User: The target is 14 kDa phosphohistidine phosphatase: MAAAEAEALGRVADVEIDGGGVFKYVLLRVRPRRAGAAGKEVVRGHGWAEYHADIYDKAAAELERQGLDCECLGGGRISHQHEEKKIHVYGYSVGFGRANHSVTTEKLKAKYPDYEITWADEGY
The starting nanobody, numbered sequentially along its chain, is: QLQLVESGGGLVQAGGSMRLSCAASRNIRYYQMGWHRQAPGKQRELVAKIFSRNPKYADSVKGRFTISRDNTKNTVYLQMNSLKVEDTAVYYCAAVHENSEEIYWGQGTQVTVSS

Structure prediction before any mutation:
Amino acid sequence: MAAAEAEALGRVADVEIDGGGVFKYVLLRVRPRRAGAAGKEVVRGHGWAEYHADIYDKAAAELERQGLDCECLGGGRISHQHEEKKIHVYGYSVGFGRANHSVTTEKLKAKYPDYEITWADEGY
Amino acid sequence: QLQLVESGGGLVQAGGSMRLSCAASRNIRYYQMGWHRQAPGKQRELVAKIFSRNPKYADSVKGRFTISRDNTKNTVYLQMNSLKVEDTAVYYCAAVHENSEEIYWGQGTQVTVSS
């Protein structure tokens, strides 16, 4: 149980976002169910989602099947301009609040090291 | 239009407990639901709000009140424990749509806490 959960956490991608467009995103804390485990932050963003809760619910369901708990730390939007290698992180979720976009940006920089990645608290 | 109907208010002694319910006329999954209150001669103030599984509380009620929601019943609850005379107010259910930000209010339910 604990070993399997730690292995599952290691396989959870830090970033899963659409390859282009403007879409909603959430910043999530993922951790094993056992008390006291630290876990990690992950970014999830998808244009199929009409609401931030849609992204959260899908991610939470997938992670729970692997023995992992998921907490939403806030949301916003991502503008992913693939052809220009630019990403902008901004906005907020009415329900979940504003994510710490600087954390999201650090995660994105690791996946897209050749991109210009910026963030702002303004926008929706 | 989303309609909200509060119930569960009434008279309770200080130190007692009471549970308020707010029934919504349609699915509340994509609404931030909340409870506000208005004491005589005061402005309406936020008591608690919840979106998905993420509740937030006014400092004056933390540890005493619990907000919860049941999306299958389109209902939001406010469990009020350790009630104080200053909790006396009309309590209003509110809903804010996640995308449009339109706000809907119920008619209110009176809570009276006697010493």

Reply: All structures and effects described here come from computation, and none from experiment.

User: What does E98L in the nanobody's CDR3 do?

Reply: This variant is predicted to bind more weakly than its parent, the starting design. E98 rests against target Y51 and V94 and hydrogen-bonds to target H52, S93, Y124 and the backbone of V94 and G95. With leucine, the complex cannot be modelled reliably. A hydrocarbon side chain probably cannot replace the carboxylate among so many polar partners.

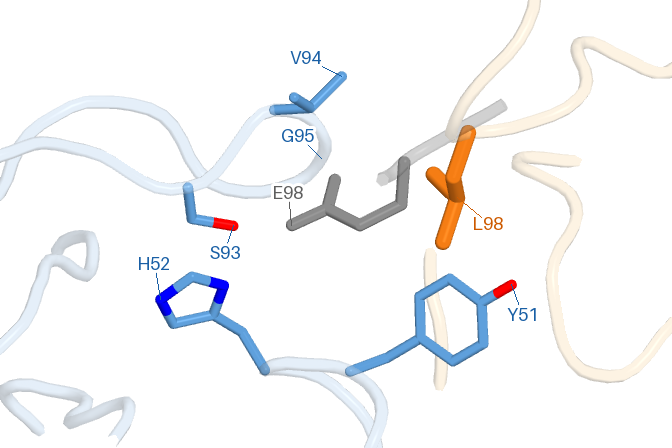
E98L, with the old side chain in gray, the new one in orange and target Y51, H52, S93, V94 and G95 in blue. Dashes in these pictures mark polar contacts in a single prediction; the discussion ignores those that don't recur across predictions.

User: And N99M, next door?

Reply: Weaker binding is predicted here too. N99 lies against target Y51 and hydrogen-bonds to the backbone of target E50. Methionine has no side-chain donor for that bond, but the variant's placement is too uncertain to establish the cause.

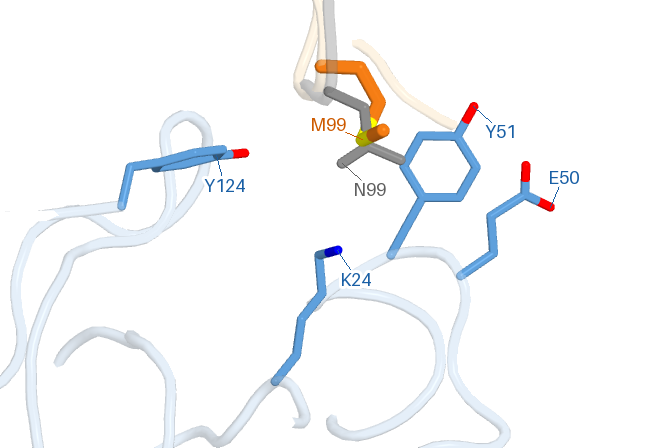
N99M beside target K24, E50, Y51 and Y124.

User: How does I103E fare?

Reply: Predicted binding is about the same, so the parent stays. Neither side chain at this CDR3 position keeps a contact with the target. The binder's E98 loses its backbone hydrogen bond to target Y124, at no apparent cost.

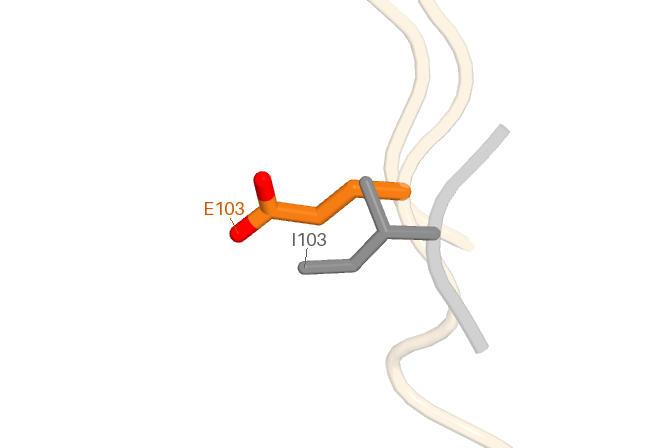
I103E, with no target residue near enough to be drawn.

User: What about F51L in CDR2?

Reply: It is predicted to bind more tightly and becomes the parent. Leucine covers the same nonpolar patch as phenylalanine: target A53, G95 and F96. Around it, binder N54 gains contact with target Y56 and a hydrogen bond to the backbone of target C72, while binder Q32 settles against target G95. Binder S52 leaves target F96, and binder E98 loses its bonds to target V94 and Y124. The smaller side chain may let CDR2 seat better while keeping the patch covered.

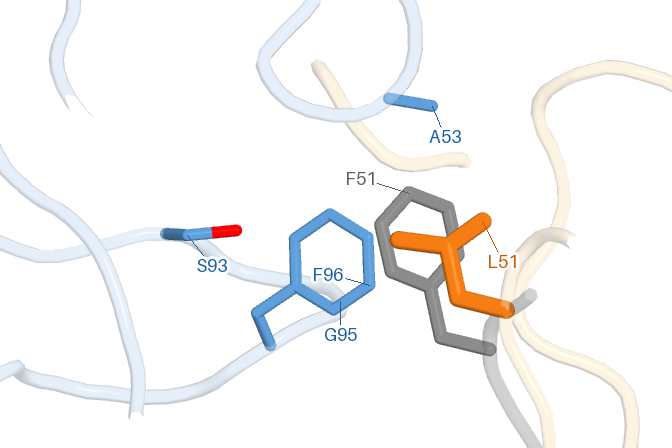
F51L with target A53, S93, G95 and F96.

User: On that parent, what comes of R29K+K56Y+N99F?

Reply: The variant is predicted to bind far more weakly, and no dependable structure emerges. In the parent, R29 of CDR1 forms salt bridges with target D54 and D57, K56 of CDR2 pairs with target E71 and bonds to the C72 backbone, and N99 touches target Y51. Tyrosine removes the charge at 56, a plausible cost, though the three effects cannot be separated.

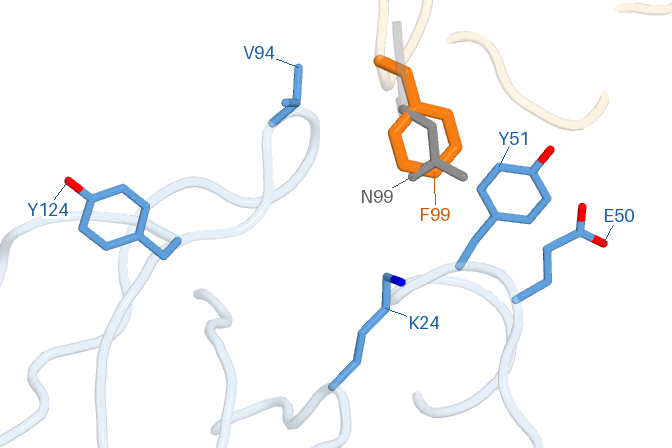
N99F near target K24, E50, Y51, V94 and Y124.

User: What happens with E101D in CDR3?

Reply: Binding is predicted to weaken. E101 hydrogen-bonds to target Y92 and leans on target V94, whereas aspartate holds no lasting contact. The charge is the same but the side chain is one methylene shorter, so reach seems to matter.

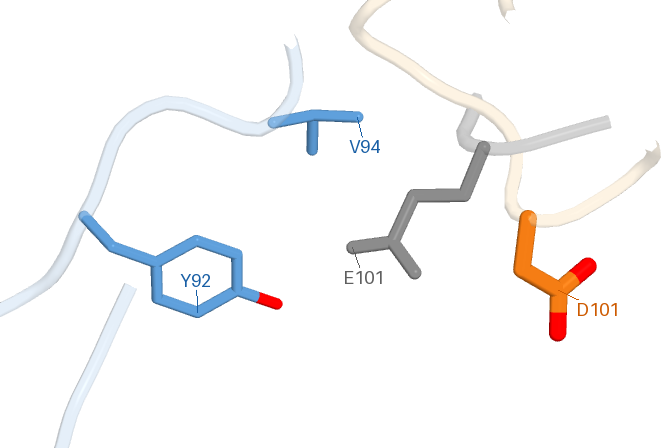
E101D beside target Y92 and V94.

User: And S52M in CDR2?

Reply: It is predicted to bind more weakly. In the current parent, S52 sits against target Y56 and hydrogen-bonds to target D57. Methionine touches target A53, Y56 and D57 but makes no hydrogen bond. Broader packing apparently does not repay the loss of a hydroxyl beside a carboxylate.

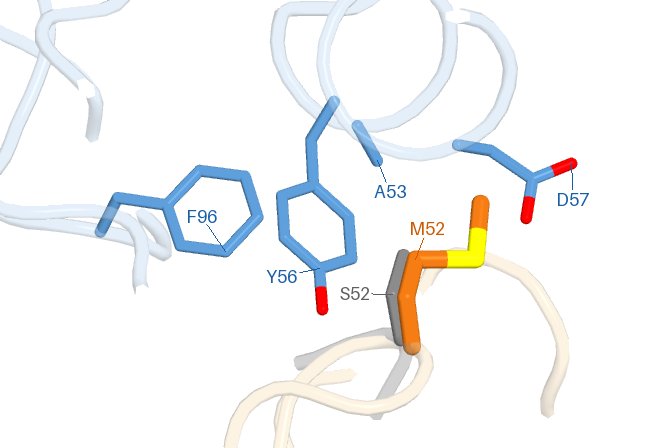
S52M with target A53, Y56, D57 and F96.

User: What is the effect of Q32Y in CDR1?

Reply: Much weaker binding is predicted. Q32 lies against target G95, and the tyrosine variant cannot be placed with confidence. Contact with a glycine means a close approach to the target's backbone, which may leave no room for a rigid ring.

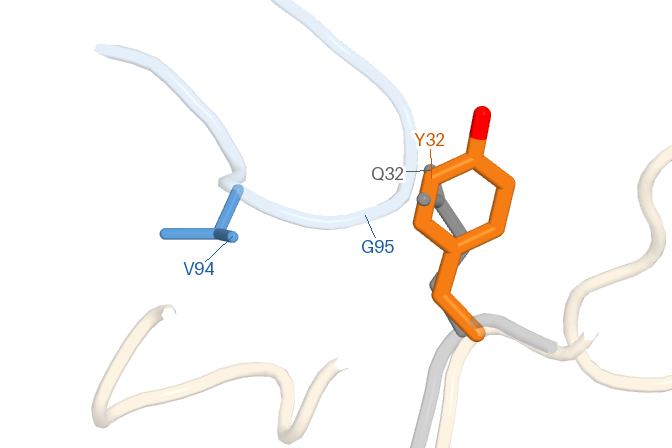
Q32Y next to target V94 and G95.

User: How does N99I compare with the parent?

Reply: Predicted binding is essentially unchanged, and the mutation is not kept. In this parent N99 only rests on target Y51, without the earlier hydrogen bond to target E50. Isoleucine makes the same contact, which may be why the exchange is neutral.

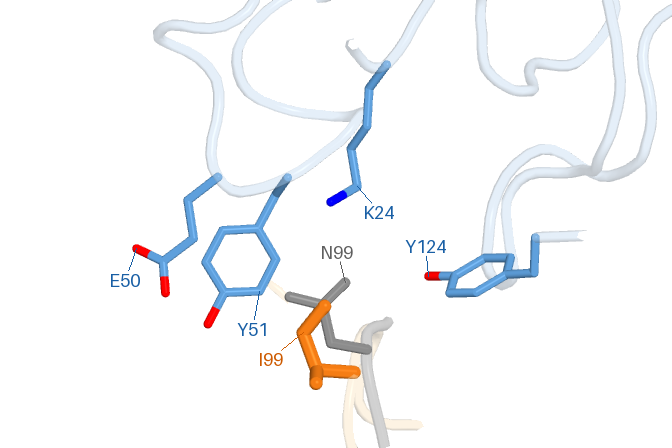
N99I with target K24, E50, Y51 and Y124.

User: What about Y30M+L51W+N54W?

Reply: This combination is predicted to bind far more weakly, with no clear binding arrangement. In the parent, Y30 of CDR1 covers target Y51, A53 and D54 and hydrogen-bonds to that aspartate. L51 occupies the nonpolar patch, and N54 nestles against target Y56, C72 and F96, bonding to the C72 backbone. Two tryptophans could crowd the space around target F96, but losing the tyrosine may matter as much.

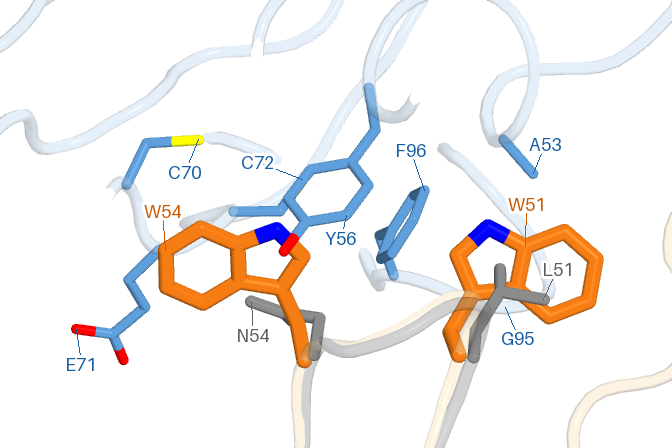
N54W and L51W laid onto the parent's pose, with target residues including A53, Y56, C72, G95 and F96.

User: And L51Q alone?

Reply: The prediction is weaker binding. Glutamine keeps leucine's contacts with target G95 and F96 but loses target A53. Binder N54 also leaves target Y56, and binder K56 loses its bond to the target's C72 backbone. New hydrogen bonds, from binder Q32 to the target's G95 backbone and binder N99 to target K24, do not compensate. A polar amide seems less suited to this patch than leucine.

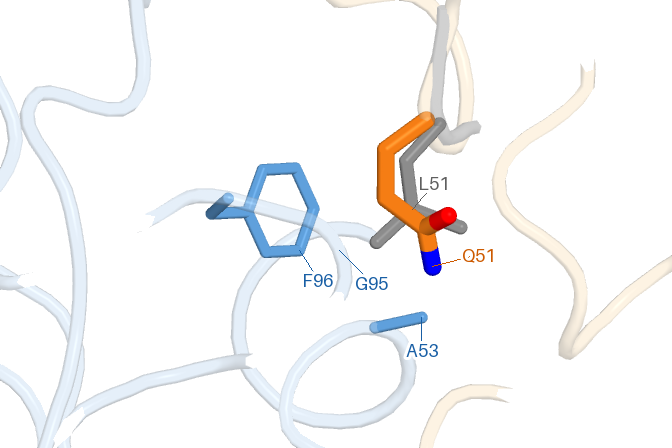
L51Q against target A53, G95 and F96.

User: What does Y30F+R53K+V96T give?

Reply: It is predicted to bind much more weakly, and its contacts cannot be assigned reliably. Y30F removes the hydroxyl available to target D54. R53K shortens the CDR2 side chain that forms a salt bridge with target E64, and V96T adds polarity where CDR3 grazes target V94. Each mutation looks conservative, and none can be singled out as the cause.

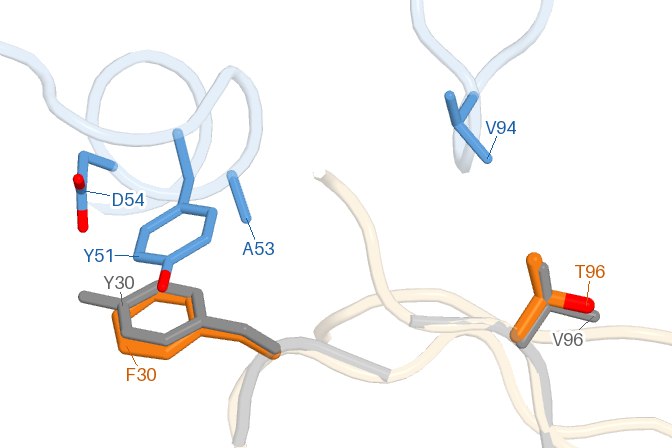
Y30F and V96T with target Y51, A53, D54 and V94.

User: How about L51E+N54D+N99W?

Reply: Far weaker binding is predicted, without a trustworthy model of the complex. L51E puts a charge where leucine meets the nonpolar patch, N54D removes the amide that can donate a bond to the target's C72 backbone, and N99W adds bulk by target Y51. Burying two carboxylates could be costly, though the tryptophan may contribute.

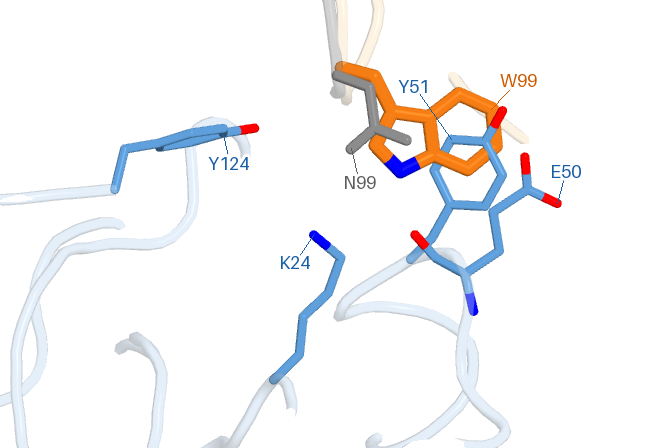
N99W superposed on the parent's pose, near target K24, E50, Y51 and Y124.

User: What comes of Q32A+P55T+E102R?

Reply: This variant is predicted to bind more tightly, so all three mutations join F51L in the parent. Alanine only brushes target G95, where glutamine packed, and positions 55 in CDR2 and 102 in CDR3 have no persistent target contact before or after. Binder E98 gains a hydrogen bond to the backbone of target A53, while binder R29 loses its salt bridge with target D54. These contacts do not clearly explain the gain or show which mutation supplies it.

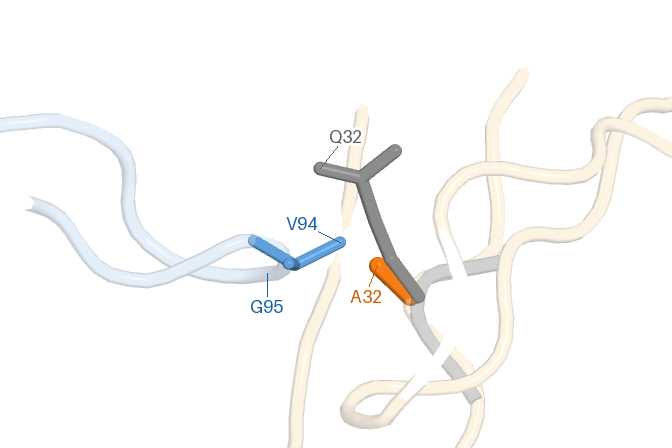
Q32A beside target V94 and G95.

User: And N99H on top of those?

Reply: Tighter binding is predicted, and H99 is carried forward. Histidine keeps asparagine's contact with target Y51 and adds a hydrogen bond to the backbone of target E50. Its neighbor E98 trades the bond to target A53 for packing and a hydrogen bond with target H52. The imidazole may help by both lying against a ring and donating a bond, a combination that isoleucine and methionine cannot offer.

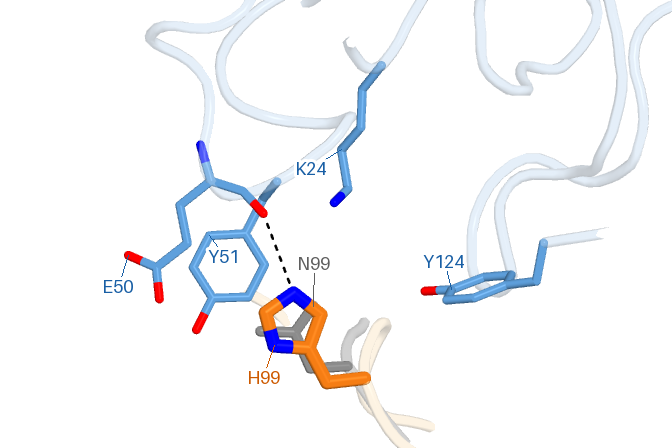
N99H among target K24, E50, Y51 and Y124.

User: What does R29Y do?

Reply: It leaves predicted binding about level, so the parent keeps arginine. By now R29 only skims target D54 and D57, and tyrosine makes a hydrogen bond to D57 instead. A positive charge therefore seems dispensable here.

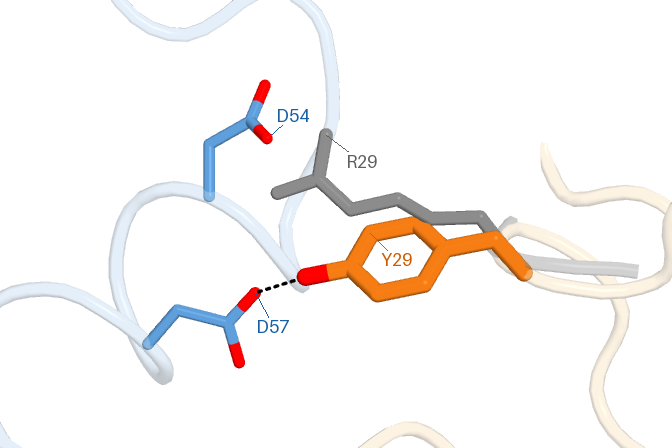
R29Y with target D54 and D57.

User: And R29N?

Reply: That variant is predicted to bind far more weakly. Asparagine loses even arginine's light contact with target D54 and D57. It may be too short to reach an acidic patch accessible to arginine and tyrosine, although so faint a contact does not explain the size of the drop.

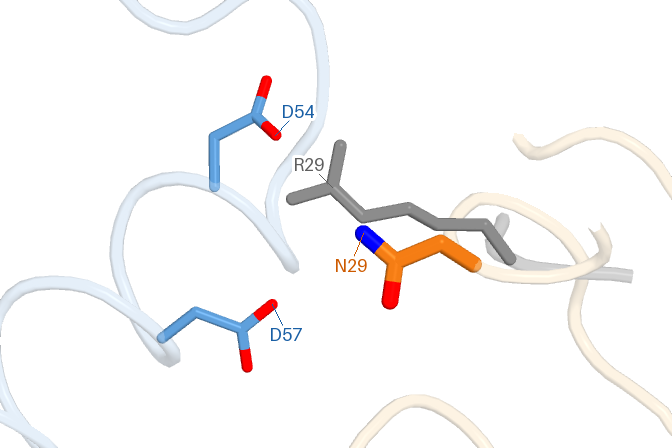
R29N with target D54 and D57.

User: How does R29L+R53F+H99T fare?

Reply: Predicted binding is much weaker, and the nanobody's position is uncertain. R29L removes a polar group near target D54 and D57, R53F forfeits the salt bridge to target E64, and H99T replaces the ring that engages target E50 and Y51. Any or all could be responsible.

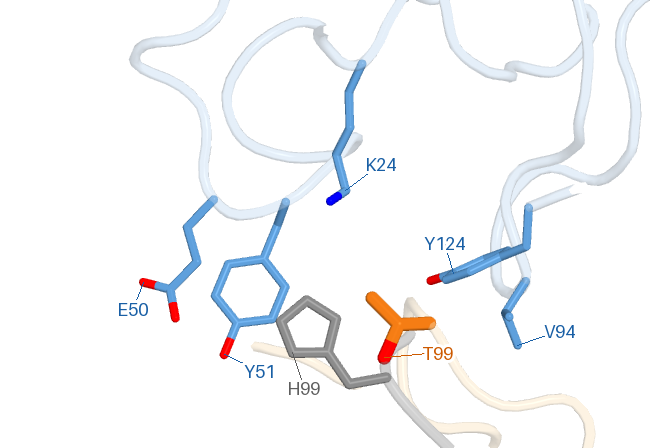
H99T overlaid on the parent's pose, with target K24, E50, Y51, V94 and Y124.

User: What about Y30K?

Reply: It is predicted to bind more weakly. Y30 spans target Y51, A53 and D54 and hydrogen-bonds to D54, while lysine retains only the Y51 contact. No salt bridge appears despite the nearby aspartate, suggesting that a ring with a hydroxyl suits this surface better than a flexible positive side chain.

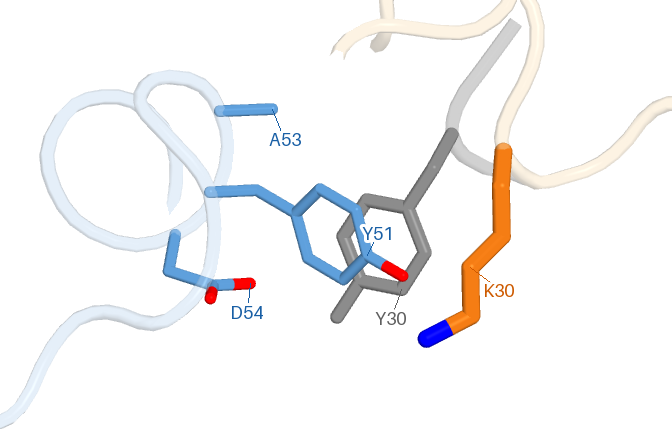
Y30K against target Y51, A53 and D54.

User: Which design is best overall?

Reply: The variant with Q32A+F51L+P55T+N99H+E102R ranks highest. It is predicted to bind far more tightly than the start, with moderate confidence in the modelled interface.

Its sequence is: QLQLVESGGGLVQAGGSMRLSCAASRNIRYYAMGWHRQAPGKQRELVAKILSRNTKYADSVKGRFTISRDNTKNTVYLQMNSLKVEDTAVYYCAAVHEHSERIYWGQGTQVTVSS

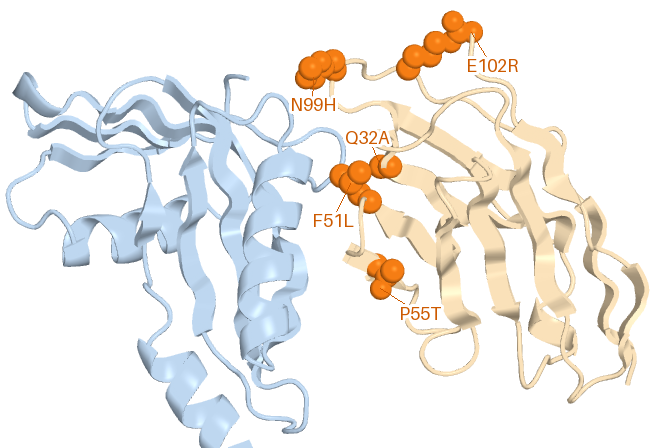
The final complex, with the target in pale blue, the binder in pale orange and side chains that differ from the start as orange spheres.

User: What does this target want from a binder?

Reply: In CDR3, the predictions favor polar side chains that also pack. These are glutamate at 98 for target Y51 and H52, histidine at 99 for target Y51 and the E50 backbone, and glutamate at 101, long enough to reach target Y92 and V94. Binder H97 also rests on target Y51, though it is never varied.

In CDR2, they favor leucine at 51 on target A53, G95 and F96, and a small hydrogen-bonding serine at 52 for target D57. Binder N54 bonds to the backbone of target C72, while binder R53 and K56 pair with target E64 and E71. Those three change only in combinations, so their individual importance is less certain.

In CDR1, they favor tyrosine at 30 across target Y51, A53 and D54, and arginine or tyrosine over asparagine at 29. Alanine is accommodated at 32, although its benefit is not isolated.

The predictions argue against an aromatic ring at 32, a polar replacement for leucine at 51, a shorter acid at 101, and hydrophobic replacements for the hydrogen-bonding side chains at 52 and 98.